# Side-chain changes in a minibinder against the DisA DAC domain

The binder covers a mixed surface on the DAC domain of the DNA integrity scanning protein DisA from Corynebacterium efficiens. A loop bearing two phenylalanines lies beside a helical stretch rich in charged residues, and a methionine and a strand asparagine extend the patch.

Target sequence: VHTMRDTLQRLAPGTPLRDGLDRIVRGHTGALIVLGDEENVTSICDGGFEFDVTFAATRLRELCKMDGAVVLSSDGERIKRANVQLIPSPSWPTQESGTRHRSAERTALQTGVPVIAVSESQNTITLYVEGKSHILEEP

Starting design, a 71-residue minibinder: GKAELLALIAQDLARVGSLVARFEELQERLADPKTSGAGKADARRRIRETLQSIKDILYEYDALEEMVRAQ

Predicted starting complex, target first:
Amino acid sequence: VHTMRDTLQRLAPGTPLRDGLDRIVRGHTGALIVLGDEENVTSICDGGFEFDVTFAATRLRELCKMDGAVVLSSDGERIKRANVQLIPSPSWPTQESGTRHRSAERTALQTGVPVIAVSESQNTITLYVEGKSHILEEP
Amino acid sequence: GKAELLALIAQDLARVGSLVARFEELQERLADPKTSGAGKADARRRIRETLQSIKDILYEYDALEEMVRAQ
């Protein structure tokens, strides 16, 4: 079970994942990132492509420039999918107005896996997990 | 040596960035209702080629980074 507390620790400033997110914000490209490749995640993935490469902040930044989502392994050590269309059931509620953030919230609710949305227009990093959302603070 | 490996890594990163930009351009062409059938077929072919190139470079990237760590 993924909690907001545990996930925020994985996103602490200085971690490789946080470094990647900060690069994406500075590049103003946006992102949609799923922090686990569990079966209930893969069952709602459509399109894109699969591979299995070591996580690096620079790789994350480049891959997130593509439309759609990037999917990481559950331990965050690998990048597994990119350019994925997430198709969560629309029956899951969302308070978000933008398509990216609505998809992120619904995916996190449906799968239980943490999802991150980076807004290029607002320069925010929003984490969805445990039925909650949290905007990361600047380090 | 190590300097040459780091230069290759930087080159690979730049190549991935360029290929991602090309991929996005091709996707826009494919989605454009004004694109001819022949244009769509060409875009699909180039998308497949571009994706394969991205995958090849990402695996080369892994190998190069491993070699740097061994230095």
């Amino acid at each position: 079970v993924h909690t907001m507390r545990d996930t925020l620790q994985r996103l602490a400033p200085g971690t490789p994942l946080r470094d990647g997110l900060d690069r994406i914000v500075r590049g103003h490209t946006g992102a949609l990132i799923v922090l686990g490749d569990e079966e209930n995640v893969t069952s709602i993935c459509d399109g894109g492509f699969e591979f299995d490469v070591t996580f690096a902040a620079t790789r994350l930044r480049e891959l997130c420039k593509m439309d759609g989502a990037v999917v990481l392994s559950s331990d965050g050590e690998r990048i597994k999918r990119a350019n994925v269309q997430l198709i969560p059931s629309p029956s899951w509620p969302t308070q978000e107005s933008g398509t990216r953030h609505r998809s992120a919230e619904r995916t996190a609710l449906q799968t239980g896996v943490p999802v991150i949305a980076v807004s290029e227009s607002q320069n925010t990093i929003t984490l969805y997990v445990e039925g909650k959302s949290h905007i990361l603070e600047e380090p | 040596g190590k300097a040459e490996l780091l230069a290759l890594i930087a080159q690979d990163l730049a190549r991935v960035g360029s290929l991602v930009a090309r991929f996005e351009e091709l996707q826009e062409r494919l989605a454009d209702p004004k694109t001819s059938g022949a244009g769509k077929a060409d875009a699909r072919r180039r998308i497949r080629e571009t994706l394969q190139s991205i995958k090849d470079i990402l695996y080369e990237y892994d190998a190069l980074e491993e070699m740097v760590r061994a230095q």

The binder's first helix rests against target T58, E62, K65, M66, D67 and N83. Its second helix follows the target loop from F49 to T54 and also meets target R59 and L63. All structures and binding effects described here are computed predictions, not experimental measurements.

Round 1. Carrying E to N at position 24, the binder is predicted to interact with the target far more strongly than the starting design does. On the first helix, E24 lies against target M66 and hydrogen-bonds to the backbone of target D67. N24 exchanges these contacts for a hydrogen bond to the backbone of target K65. A short, neutral amide may suit this stretch better than a carboxylate held near the acidic D67. The variant becomes the current lead.

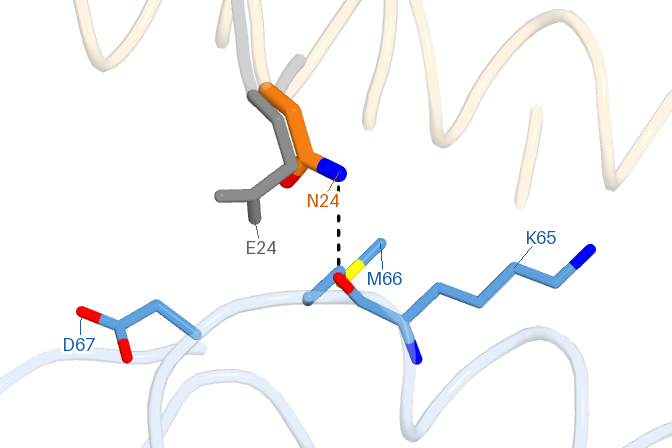
E to N at position 24 beside target K65, M66 and D67, with the old side chain gray, the new one orange and target residues blue. Only one of the repeated predictions is pictured each time, with dashes for its possible hydrogen bonds; the text goes by what most predictions agree on, which may be fewer bonds.

Round 2. With L to I at position 58, computed binding comes out far weaker than for the current lead. L58, on the second helix, sits among target F51, R59 and L63, while isoleucine touches F51, V53 and L63. That small shift hardly explains so large a loss. Isoleucine branches next to the backbone, which may fit the site or the helix poorly. Leucine stays.

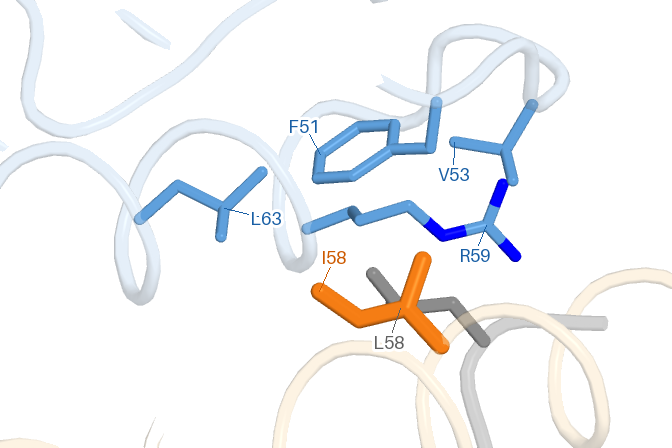
L to I at position 58, with target F51, V53, R59 and L63.

Round 3. There is reason to expect that I to Q at position 54, together with K to Y at position 55, makes binding far weaker. In the current lead, I54 only grazes target L63 and M66, while K55 lies across target F49 and F51 and hydrogen-bonds to the E50 backbone. The variant cannot be placed reliably on the target, so its contacts are unknown and neither change can be singled out. Both are dropped.

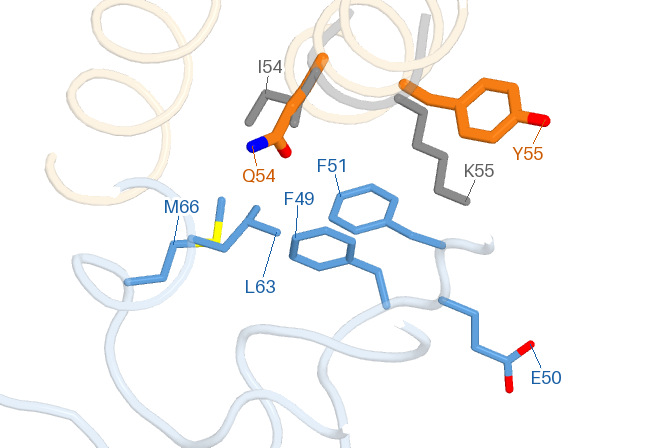
I to Q at position 54 and K to Y at position 55, overlaid on the earlier pose with target F49, E50, F51, L63 and M66.

Round 4. Introducing F to N at position 23 and L to Q at position 51 is predicted to raise binding greatly. N23 keeps the contact with target M66, Q51 keeps that with target F49, and both hydrogen-bond to target N83. Binder Q27 also gains a bond to N83 and binder I54 settles against F49, although binder K55 loses its bond to the target backbone. Amides both donate and accept hydrogen bonds, so a network around N83 is a plausible source of the gain. The pair shares the credit and is carried forward.

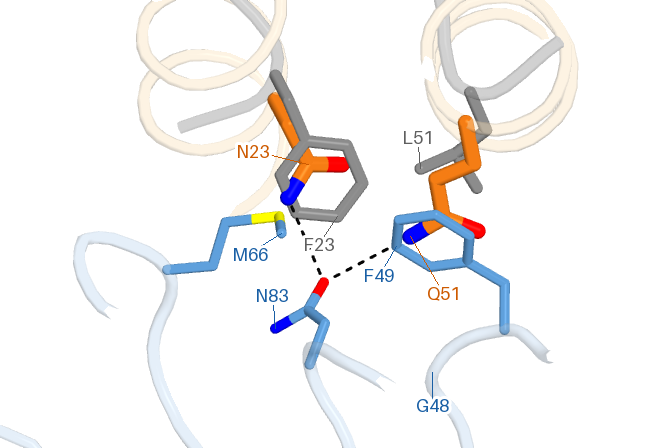
F to N at position 23 and L to Q at position 51, with target G48, F49, M66 and N83.

Round 5. Carrying L to F at position 58, the binder forms a modelled interaction that roughly matches that of the current lead. The ring retains target F51, R59 and L63 and adds V53, suggesting room for a larger nonpolar group. Binder K55 regains its bond to the target E50 backbone, while binder Y59 and Y61 lose theirs to target D52 and T58, respectively. These shifts may offset one another, and the change is not kept.

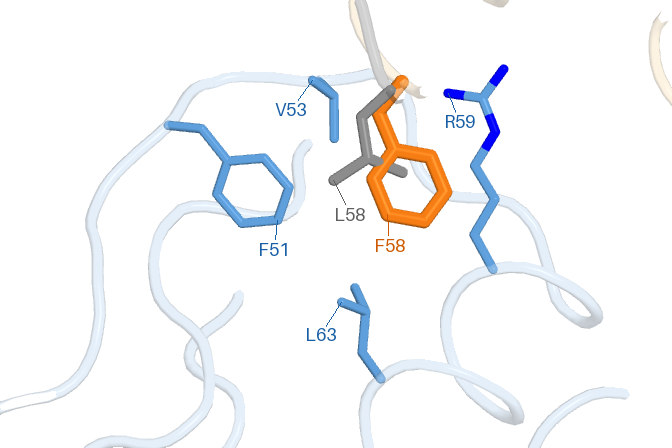
L to F at position 58, with target F51, V53, R59 and L63.

Round 6. With L to D at position 58 and D to S at position 62, predicted binding comes out far weaker than for the current lead. Binder D62 normally touches target V53, hydrogen-bonds to the backbone and side chain of target T54, and forms a salt bridge with target R59. No dependable bound arrangement emerges for the variant. A charge in the nonpolar site of L58 could be responsible, as could removal of the D62 carboxylate. Neither change is retained.

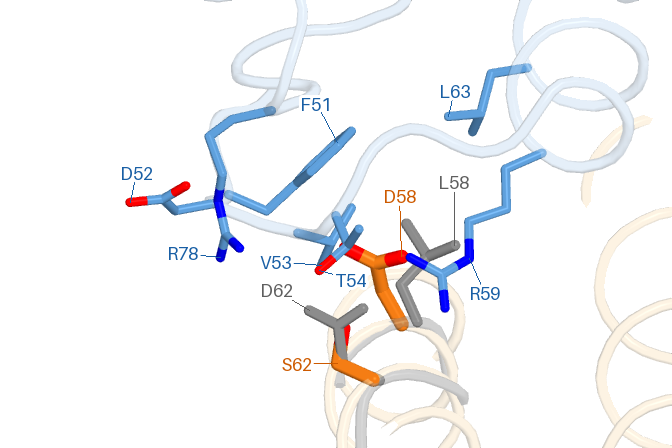
L to D at position 58 and D to S at position 62, overlaid on the earlier pose near target F51, V53, T54, R59 and L63.

Round 7. There is reason to expect that D to L at position 62 makes binding far weaker. The binder's placement again becomes uncertain, this time from a single change. Leucine can neither hydrogen-bond to target T54 through its side chain nor pair with target R59, which suggests that these polar contacts anchor the second helix. Aspartate stays.

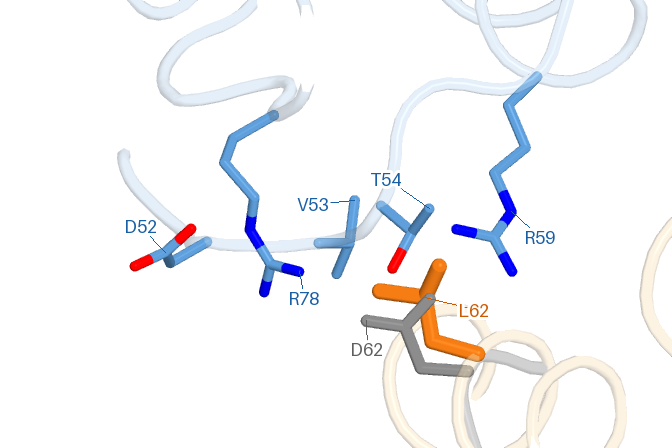
D to L at position 62, overlaid on the earlier pose with target D52, V53, T54, R59 and R78.

Round 8. Introducing V to R at position 20 is predicted to lower binding sharply. V20, on the first helix, nestles against target K65 and M66, whereas the arginine variant has no trustworthy bound model. A long, positive side chain probably crowds this spot and may be repelled by K65. The current lead keeps valine.

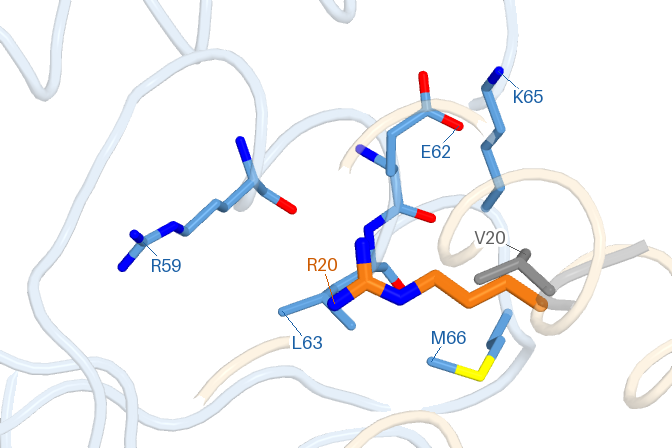
V to R at position 20, overlaid on the earlier pose with target R59, E62, L63, K65 and M66.

Round 9. Carrying Y to M at position 61, the binder forms a computed interaction stronger than that of the current lead. Y61, on the second helix, hydrogen-bonds to target T58 and leans on target R59. Methionine keeps only the R59 contact, and binder L58 now reaches target V53. The flexible side chain may let the helix seat better against the loop, outweighing the lost bond. This variant becomes the current lead.

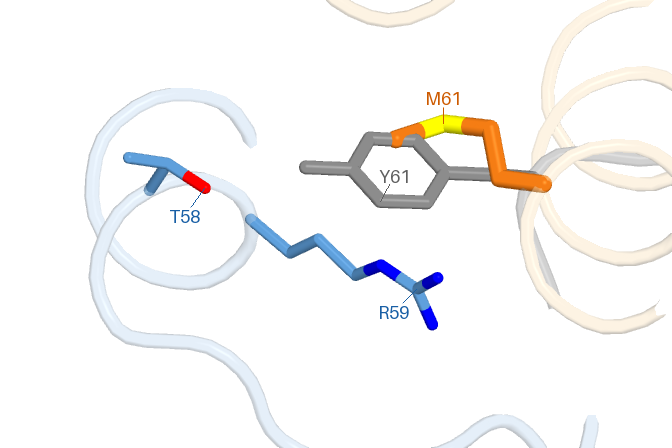
Y to M at position 61, with target T58 and R59.

Round 10. With E to L at position 65, modelled binding comes out about equal to that of the current lead. The salt bridge from binder E65 to target R59 gives way to a glancing contact with target T54, and binder L58 loses touch with target L63. The bridge appears dispensable, perhaps because binder D62 also pairs with R59. The change is not adopted.

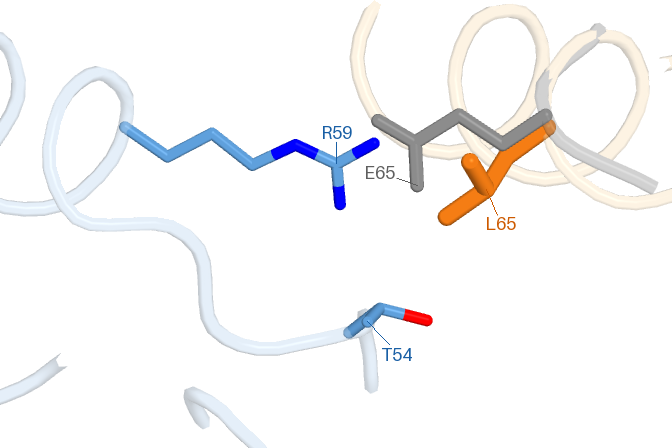
E to L at position 65, with target T54 and R59.

Round 11. There is reason to expect that L to M at position 58 makes binding neither appreciably stronger nor weaker. Methionine preserves leucine's contacts with target F51, V53 and L63 and adds R59. Like leucine and phenylalanine, it is nonpolar and unbranched next to the backbone, which may be what this site requires. Leucine remains in place.

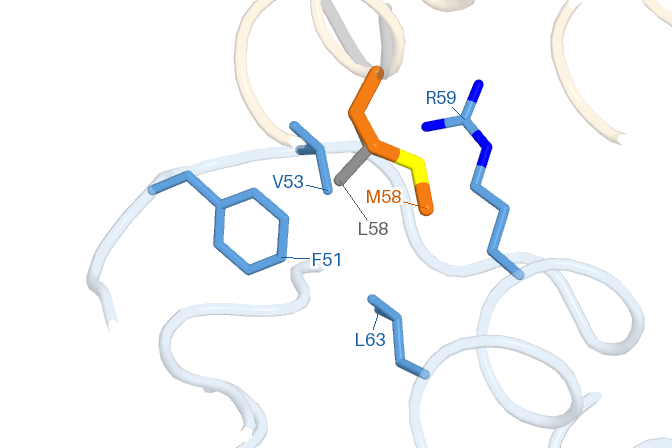
L to M at position 58, with target F51, V53, R59 and L63.

Round 12. Introducing K to M at position 55 is predicted to leave binding essentially intact. Both side chains lie across target F49 and F51. Lysine therefore seems to contribute mainly through its hydrocarbon stem, which methionine can mimic without the charge. The current lead is unchanged.

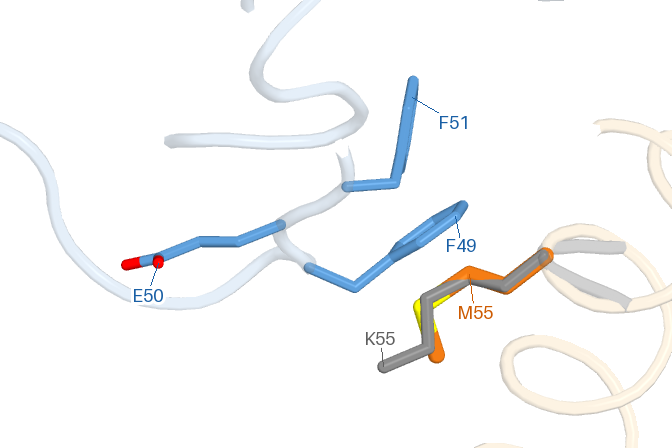
K to M at position 55, with target F49, E50 and F51.

Round 13. Carrying L to P at position 58, the binder is expected to interact far more weakly than the current lead. Proline still meets target F51 and V53 but not L63. On the binder's other helix, N23 loses target M66, and both N23 and Q27 lose their bonds to target N83. Proline lacks the backbone hydrogen that a helix uses for bonding, so distortion could explain these distant effects. The change is discarded.

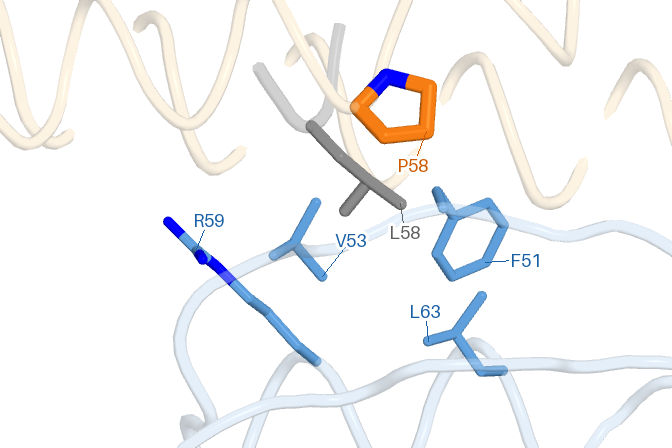
L to P at position 58, with target F51, V53, R59 and L63.

Round 14. With N to H at position 24 and L to R at position 58, computed binding comes out far weaker than for the current lead. The changes replace both the amide bonded to the target K65 backbone and the leucine lodged among target F51, V53 and L63, and no reliable complex results. Charge at the nonpolar site is a likely cause, but histidine is not tested alone and may contribute. Both are dropped.

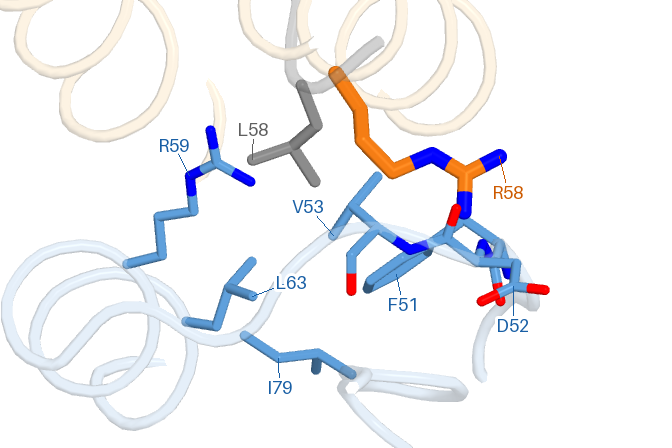
L to R at position 58, overlaid on the earlier pose near target F51, V53, R59 and L63.

Round 15. There is reason to expect that Q to E at position 11, with M to A at position 67, leaves binding about where it is. Neither position, on the first and second helix respectively, makes lasting contact with the target before or after, which fits the neutral result. The pair is not carried forward.

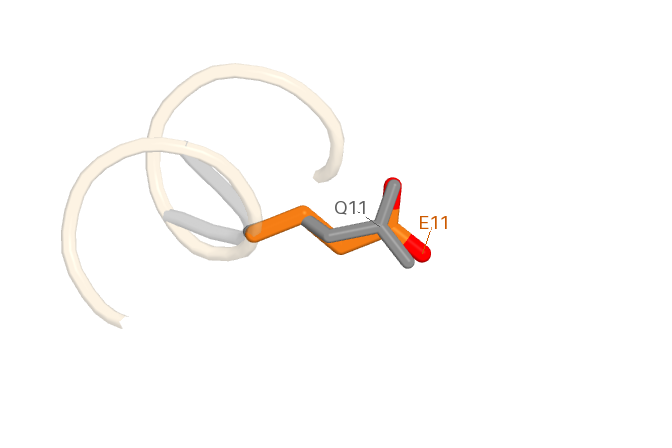
Q to E at position 11, with no target residue near enough to be drawn.

Round 16. Introducing L to F at position 13 and I to E at position 54 is predicted to lower binding. Binder position 13 still touches target T58 and E62, and position 54 still touches target F49, but binder L58 loses target L63. The larger ring may shift the binder, or the carboxylate may be unfavorable beside F49. The two effects cannot be separated, and neither change is kept.

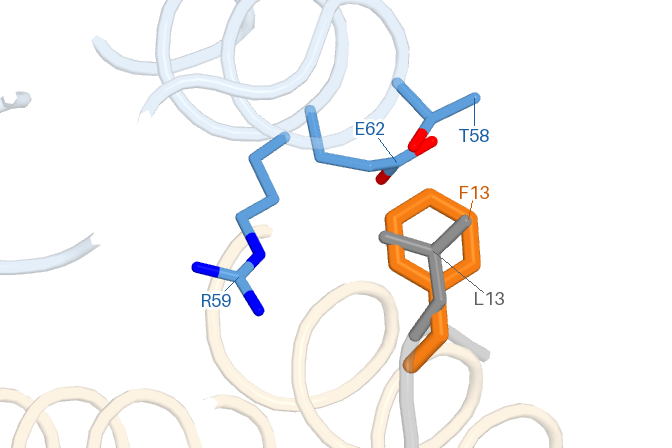
L to F at position 13, with target T58, R59 and E62.

Round 17. Carrying N to L at position 23, the binder forms a predicted interaction about as strong as that of the current lead. Leucine stays against target M66 but gives up the hydrogen bond to target N83, while binder I54 gains contact with M66. Added nonpolar packing may compensate for the bond. Asparagine is retained.

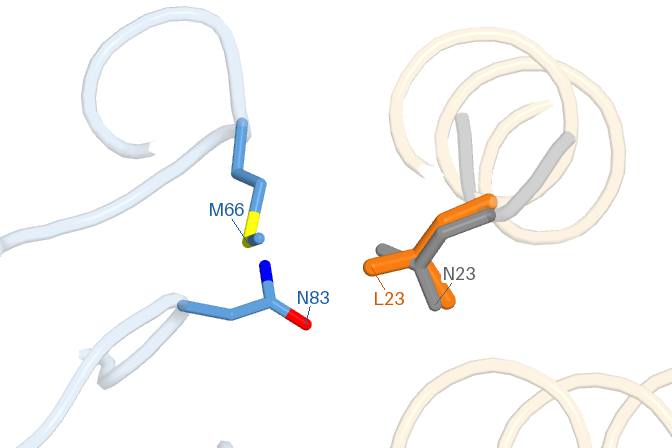
N to L at position 23, with target M66 and N83.

The best design overall is the lead from round 9, which combines F to N at position 23, E to N at position 24, L to Q at position 51 and Y to M at position 61. Its interface is modelled with confidence, and its predicted binding is far stronger than that of the starting design.

Final sequence: GKAELLALIAQDLARVGSLVARNNELQERLADPKTSGAGKADARRRIRETQQSIKDILYEMDALEEMVRAQ

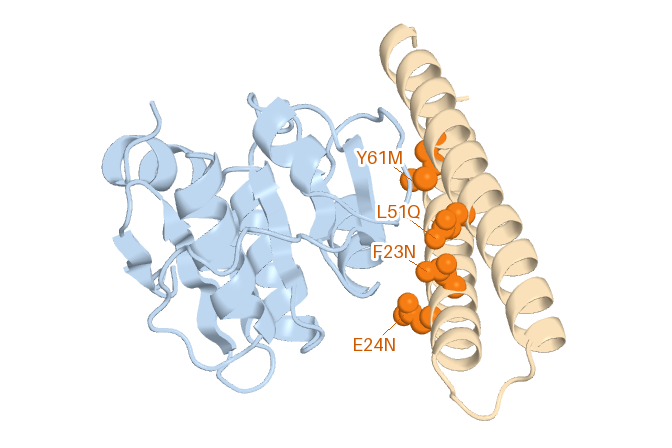
The whole final complex, with the target pale blue, the binder pale orange and side chains that differ from the start as orange spheres.

Against this target, the predictions favor a second helix with a nonpolar residue at position 58 and aspartate at position 62. Leucine, methionine and phenylalanine serve about equally at 58, facing target F51, V53 and L63. In the final model, D62 bonds to target T54 and pairs with target R59 and R78. Around them, methionine is preferred to tyrosine at binder position 61, and either lysine or methionine at 55 covers the target's two phenylalanines. The salt bridge from binder position 65 appears optional.

Near target K65 and M66, the predictions favor a compact valine at binder position 20 and asparagine over glutamate at 24. Binder N23 and Q51 are favored as a pair, joining Q27 around target N83, although leucine does about as well at 23. The models argue against isoleucine or proline at 58, leucine at 62 and arginine at 20. Charged residues at 58 and polar ones at 54 also look best avoided, though that evidence comes only from paired changes.